User: The target is an endoribonuclease: MSLMSNRNNISSGSEWEAKIGYSRAVRMGQLVSVSGTTASGPDGPVGGNDLGEQTREALRRIEAALTEAGASATDVIRTRMYLTDMSRWEEAGIAHGEVFGEIRPATTILEVSALIAPALLIEIEADAVIGD

The starting binder is a nanobody, numbered sequentially along its chain: QVQLQESGGGLVQAGGSLRLSCAASGYLLEDLITGWYRQAPGKEREFVAAILNERLTLYADSVKGRFTISRDNAKNTVYLQMNSLKPEDTAVYYCAAEDYEYPDYKYWGQGTQVTVSS

In silico complex, binder last:
């Protein structure tokens, strides 16, 4: 009956979730937050040095996490994009618009000094509110 | 394909030190979580230490203050400096590399034996 009883921590299966205390996504009632998401992969980032392709892959993964939480891209009200090179913002923006062009969440684009690995060009987080 | 090769194991007296090395080919370790696990006879493989970058390292409680993990990106090599060794540290030590988002992509070396005698 409490909001705490409606909490669902969605896991990626990574053992690091327990070691440093995070989830792939969290649903609490109608609210969903998706953790920072990248295009990381075993042979380097999906898309290589192509920021647009890294953005598309990160967004695809965010949509998968939203689906696991019972949400979809149409429920997204907030995105934040963290770039390592702001001069390339249009590549990320175009890819973001392919998913969100009609949805138009509140969006932030920032430049950061580093992401967790040097080959990663972008990290994206998203918040959603599931409607009735 | 990532290939990992450990070296530097051996026999050492209690209180001694060893440095393990893990050299990689086929991928850059700086783009992966890289670390060390160990397996003593009759026990499950257990986490020892991991490094993502110079500012994000993790250690098992049993080795904190005695072991130090580091990485040389130019040599694509991860090290485990093991000081103040105890007989309880006796195990096969394995290097591992993995993606932090995709745990199905985890690579293991073949292991190097560390034996600490009383």

How does it sit?

Reply: The structures, and whether binding rises or falls, are computed and have not been checked by experiment.

The nanobody's Ile33, Phe47, Ala50, Leu58 and Glu98 surround the target's helical Trp16, while its Tyr37 and Lys106 engage the target's Glu15. In CDR3, Asp99, Glu101 and Tyr102 reach target residues Thr38, Ser40, Gly41 and Arg61. The binder's Tyr27 lies along the target's Pro42 loop, and its Leu52 and Tyr100 meet Ile116 in another loop.

User: What do D31V in CDR1 and E101K, Y102M and Y107G in CDR3 do together?

Reply: Predicted binding is reduced. The variant cannot be placed reliably, so its contacts are unknown. Originally, Asp31 touches the target's Ala117 and Tyr107 grazes its Pro42, while Glu101 and Tyr102 both bond to its Arg61. Lysine would replace a salt bridge with repulsion, a plausible but unisolated cause.

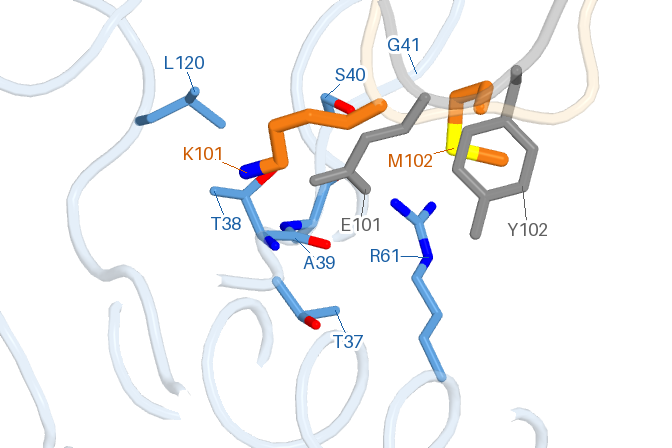
E101K and Y102M, overlaid on the starting pose near target Thr38, Ser40 and Arg61, with old side chains gray, new ones orange and target residues blue. These views use one predicted model apiece and draw its polar contacts as dashes; the text goes by what most predictions agree on, which may be fewer bonds.

User: And E98R with Y102E, both in CDR3?

Reply: Predicted affinity decreases sharply, and no dependable pose emerges. Glu98 hydrogen-bonds to the target's Trp16 despite the nearby negative Glu15, and Tyr102 rests on its Arg61. The new charges look complementary, but perhaps arginine is too bulky beside the tryptophan.

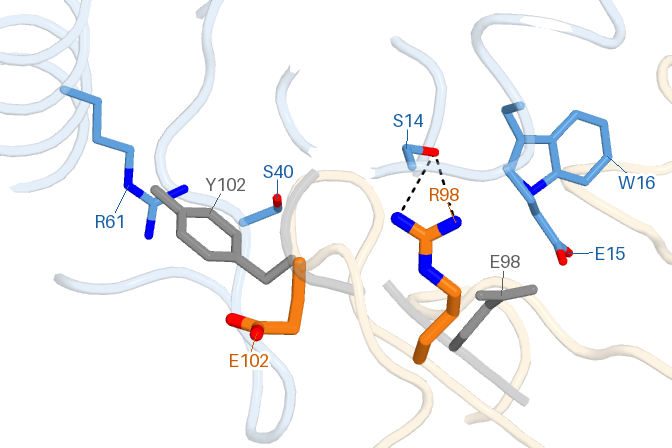
E98R and Y102E with target Glu15, Trp16 and Arg61.

User: What about Y107M alone, at the end of CDR3?

Reply: Predicted binding is improved, making this the best design so far. Tyrosine only grazes the target's Pro42, and methionine has no lasting contact, so the effect is probably indirect. The binder's Leu32 now meets Pro42, Asn53 bonds to the target's Ile116 backbone, and Tyr100 reaches its Ala117. Tyr27 loses the target's Gly44, and Tyr102 its hydrogen bond to Arg61.

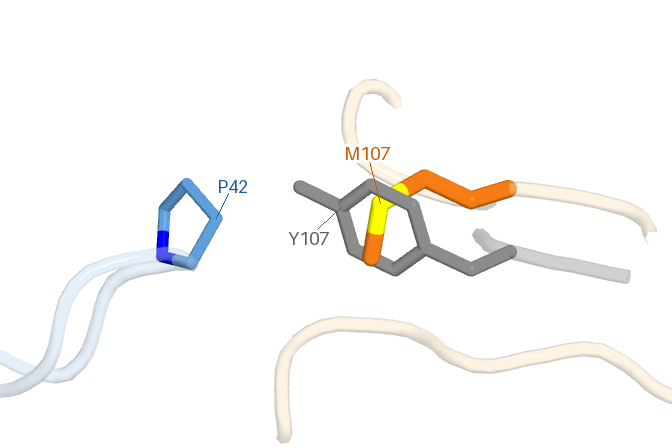
Y107M with target Pro42.

User: Keeping Met107, what if we add D31N, L56I, Y102D and Y105H, spread over all three CDRs?

Reply: Predicted affinity increases, and all four are carried forward. Position 31 shifts from the target's Gly44 to brush its Ala117, Pro118 and Ala119. Positions 56, 102 and 105 give up steady contact with the target's Ile116, Arg61 and Pro42, respectively. The binder's Asp99 picks up Pro42, but Glu101 loses its salt bridge. These contacts do not explain the gain, and no single mutation can be credited.

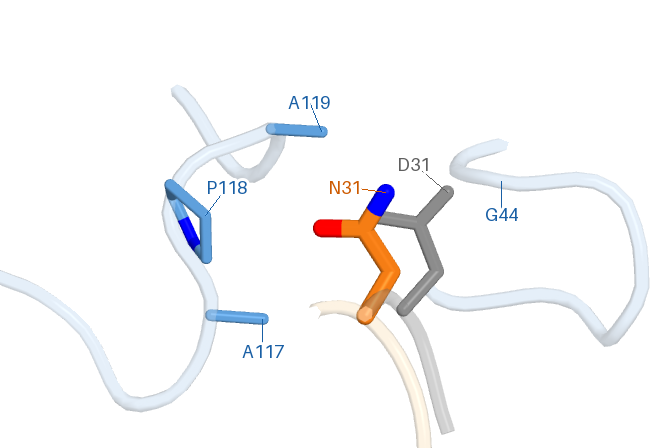
D31N with target Gly44, Ala117, Pro118 and Ala119.

User: How does N31Y fare with E98H, E101H and P103Y?

Reply: Predicted binding is greatly reduced, with no trustworthy pose. Asn31 is peripheral, but Glu98 bonds to the target's Trp16, Glu101 bonds to its Thr38, and Pro103 fits against its Gly13 and Ser14. Rings at all these positions may crowd the interface, and losing proline could loosen CDR3.

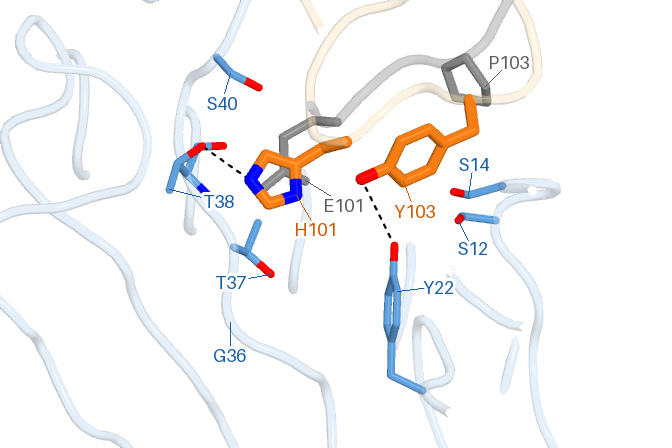
E101H and P103Y with target Ser14, Thr37, Thr38 and Ser40.

User: What about L52T in CDR2 with Y100F in CDR3?

Reply: There is a large decrease in predicted affinity, and the pose is uncertain. In the best design so far, Leu52 leans on the target's Trp16, and Tyr100 lies against its Ser40, Ile116 and Ala117. Threonine offers less nonpolar surface and phenylalanine lacks the hydroxyl; either could matter.

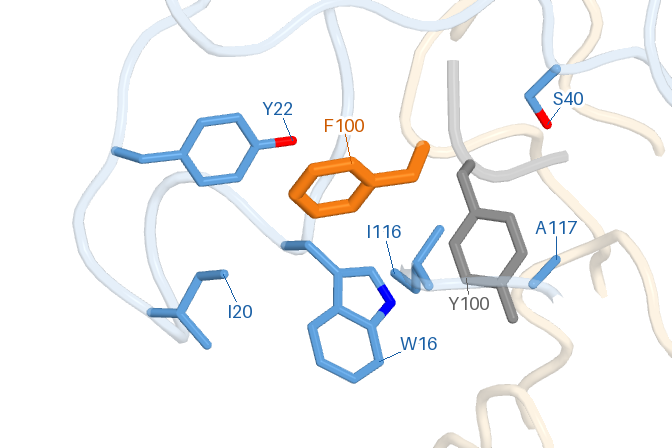
Y100F with target Trp16, Ser40, Ile116 and Ala117.

User: And N31L with E98R?

Reply: Predicted binding is much reduced, again without a reliable placement. Leucine replaces a small polar residue beside the target's Ala117 to Ala119, and arginine replaces the glutamate against its Trp16. Both Arg98 variants fare poorly, suggesting that attraction to the target's Glu15 is not enough, although neither isolates the mutation.

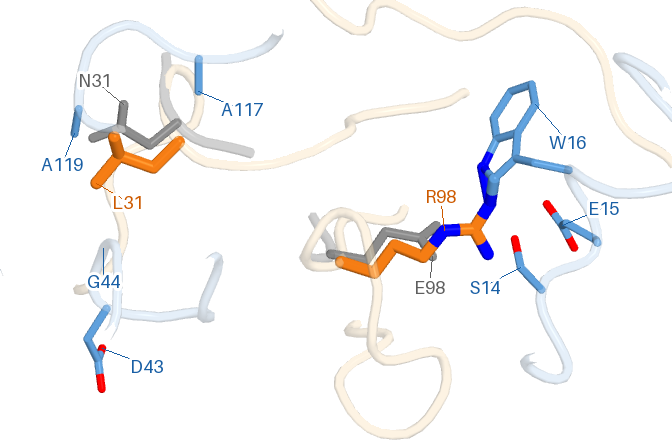
E98R and N31L with target Glu15, Trp16, Ala117 and Ala119.

User: What does Y100M do by itself?

Reply: Predicted affinity decreases steeply. Where tyrosine spans the target's Ser40, Ile116 and Ala117, methionine just skims its Ser14, Tyr22 and Ile116. The binder's Leu52 gains Ile116, but Asp99 loses the target's Pro42. A flexible chain seems a poor substitute for the broad ring.

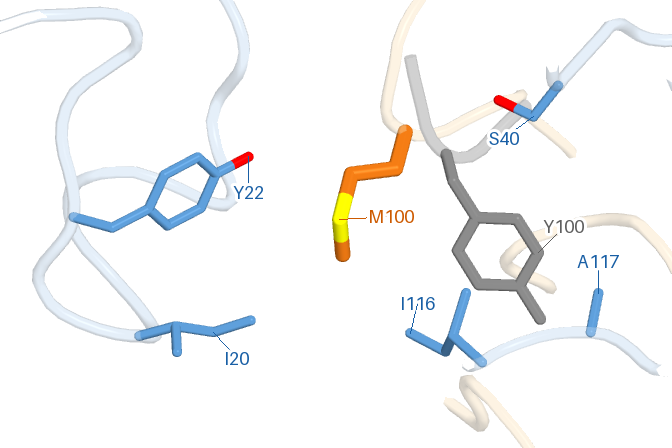
Y100M with target Tyr22, Ser40, Ile116 and Ala117.

User: And Y100D?

Reply: Predicted binding is strongly reduced. Aspartate hydrogen-bonds to the target's Tyr22 but gives up the ring's contacts, and the binder's Glu101 loses part of its hold on the target's Thr38. Putting a charge in a largely nonpolar spot probably adds to the cost.

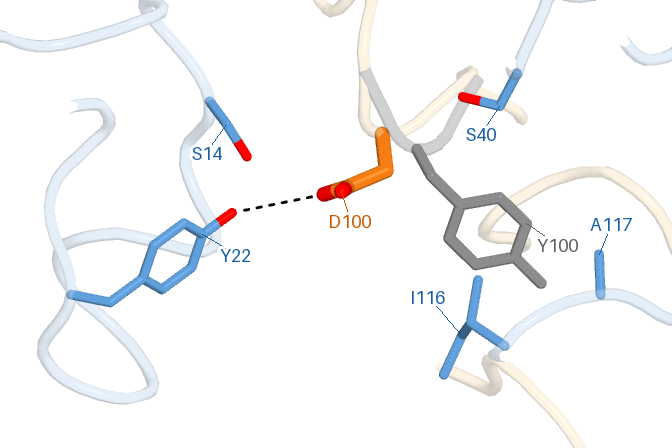
Y100D with target Tyr22, Ser40, Ile116 and Ala117.

User: How about N31Y with L52E?

Reply: Predicted affinity decreases substantially, and the variant finds no convincing pose. Tyrosine adds bulk beside the target's Ala117 loop, while glutamate puts a charge where leucine covers its Trp16. Shielding that charge from water could be costly, but the effects cannot be separated.

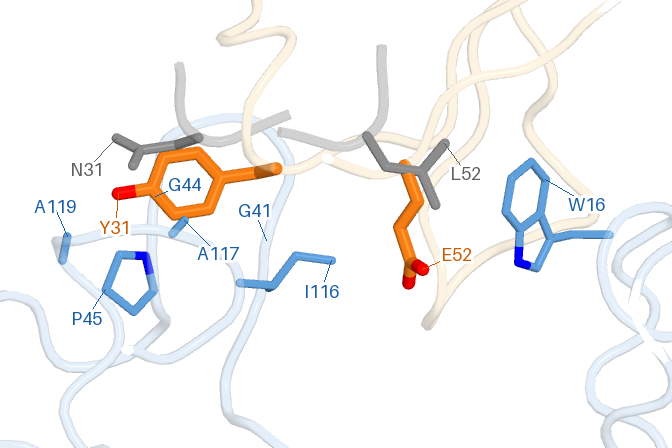
N31Y and L52E with target Trp16, Ile116, Ala117 and Ala119.

User: What happens with L52H and E98Q?

Reply: Predicted binding is reduced. Gln98 retains glutamate's hydrogen bond and packing with the target's Trp16 while removing the like charge near its Glu15. His52, however, makes only glancing contact with Trp16 and the target's Ile116. Weaker nonpolar packing at 52 may be responsible, though glutamine is not tested alone.

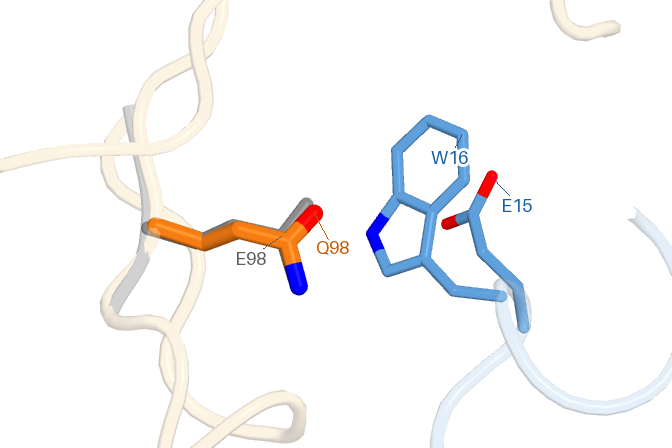
E98Q with target Glu15 and Trp16.

User: And Y27F in CDR1?

Reply: Predicted binding is essentially unchanged, so Tyr27 stays. Tyrosine rests on the target's Pro42 and Asp43, whereas phenylalanine merely brushes Pro42. The binder's Leu32 also loses Pro42, but Asn31 gains a hydrogen bond to the target's Ala119 backbone. The hydroxyl appears dispensable, or these shifts offset each other.

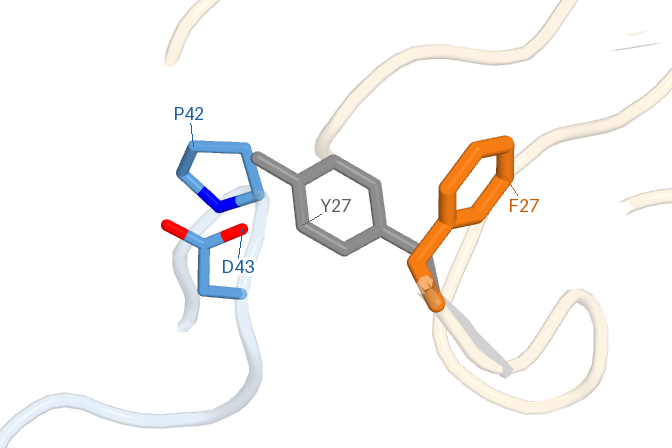
Y27F with target Pro42 and Asp43.

User: What about Y100N?

Reply: A large decrease in affinity is predicted. Like aspartate, asparagine bonds to the target's Tyr22 and abandons its Ser40, Ile116 and Ala117. The binder's Asp99 and Glu101 lose packing too. Since asparagine is neutral, charge alone is unlikely to explain the aspartate result.

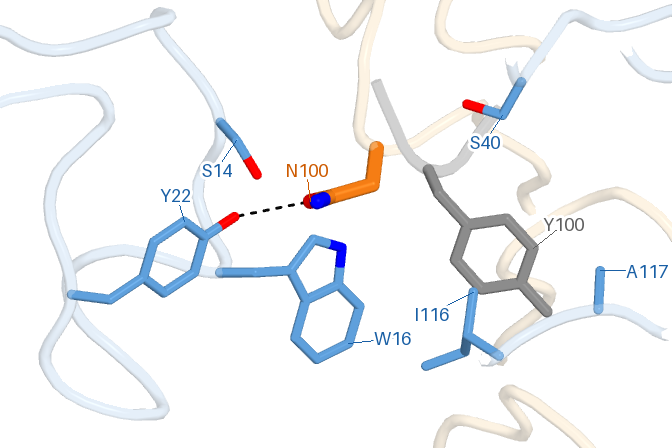
Y100N with target Tyr22, Ser40, Ile116 and Ala117.

User: And Y100L?

Reply: Predicted binding is greatly reduced. Leucine settles against the target's Trp16 instead of its Ser40, Ile116 and Ala117. The binder's Leu52 reaches Ile116, as in every lone substitution at 100, without rescuing the variant. Tyrosine's size and shape apparently matter beyond hydrophobicity.

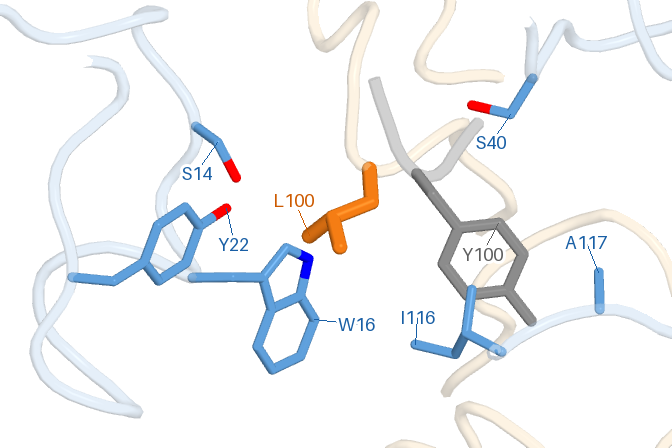
Y100L with target Trp16, Ser40, Ile116 and Ala117.

User: How does I33V in CDR1 fare with E101Q?

Reply: Predicted affinity decreases markedly. Val33 still touches the target's Trp16, and Gln101 keeps the hydrogen bonds to its Thr38 while adding Gly36 and Thr37. However, the binder's Asp99 loses the target's Gly41 and Pro42, and Tyr100 loses its Ala117. A shifted CDR3, the missing charge or thinner cover on Trp16 could each contribute.

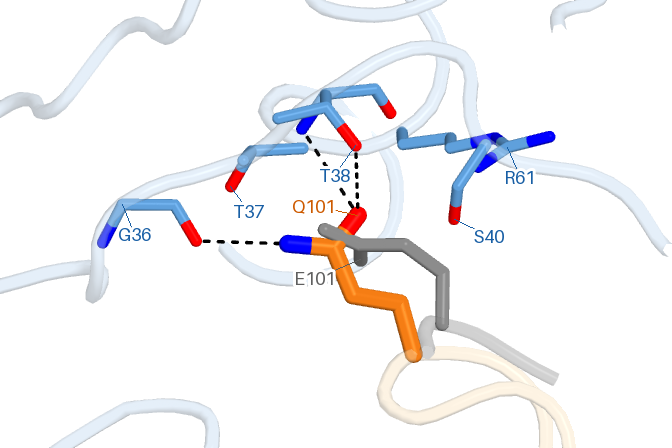
E101Q with target Gly36, Thr37, Thr38 and Arg61.

User: What about N53S in CDR2 with E98D?

Reply: Predicted binding is improved, and both mutations are kept. Ser53 loses asparagine's hydrogen bond to the target's Ile116 backbone. The shorter Asp98 lets go of the target's Trp16 and remains near its Glu15. Elsewhere, the binder's Gln1 bonds to the target's Asp43 and Asn31 to its Ala119, while Asp99 loses hydrogen bonds. Smaller side chains may let the loops settle better, but the contacts give no clear explanation.

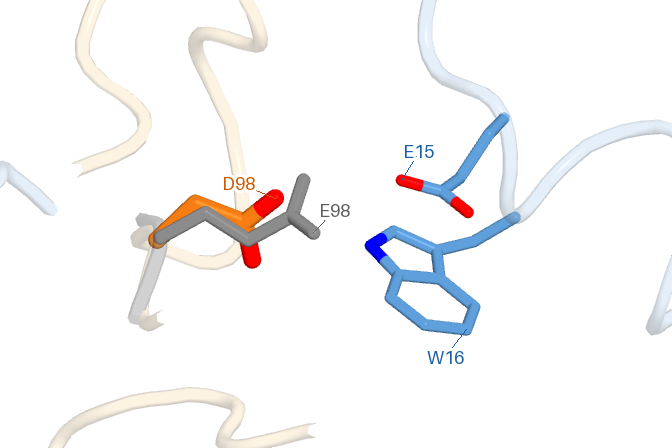
E98D with target Glu15 and Trp16.

User: Which design comes out best overall?

Reply: That variant, which carries D31N, N53S, L56I, E98D, Y102D, Y105H and Y107M. Its predicted binding is greatly improved over the start, and its interface is modelled with confidence.

Its sequence is: QVQLQESGGGLVQAGGSLRLSCAASGYLLENLITGWYRQAPGKEREFVAAILSERITLYADSVKGRFTISRDNAKNTVYLQMNSLKPEDTAVYYCAADDYEDPDHKMWGQGTQVTVSS

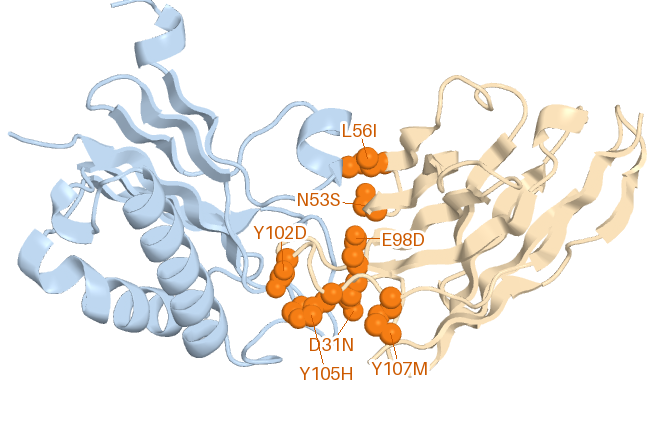
The final complex, with the target pale blue, the binder pale orange and side chains that differ from the start as orange spheres.

User: So what does this target want from a binder?

Reply: The predictions most clearly favor tyrosine at binder position 100, spanning the target's Ser40, Ile116 and Ala117; smaller polar or aliphatic replacements cost heavily. They also favor nonpolar cover for the target's Trp16, supplied by Ile33, Phe47, Ala50, Leu52 and Leu58, and an acidic Glu101 bonding to the target's Thr38, although that evidence comes from combined mutations. The binder's Tyr37 and Lys106 partner the target's Glu15, and Asp99 lines its Ser40 to Pro42 loop, but none of these three is varied.

Small polar residues at 31 and 53 and a short acid at 98 accompany predicted gains, while 27 accepts tyrosine or phenylalanine and 107 prefers methionine to tyrosine. With the caveat that these appear only in combinations, the predictions argue against bulk at 31, arginine or histidine at 98, polar residues at 52 and replacing the acid at 101.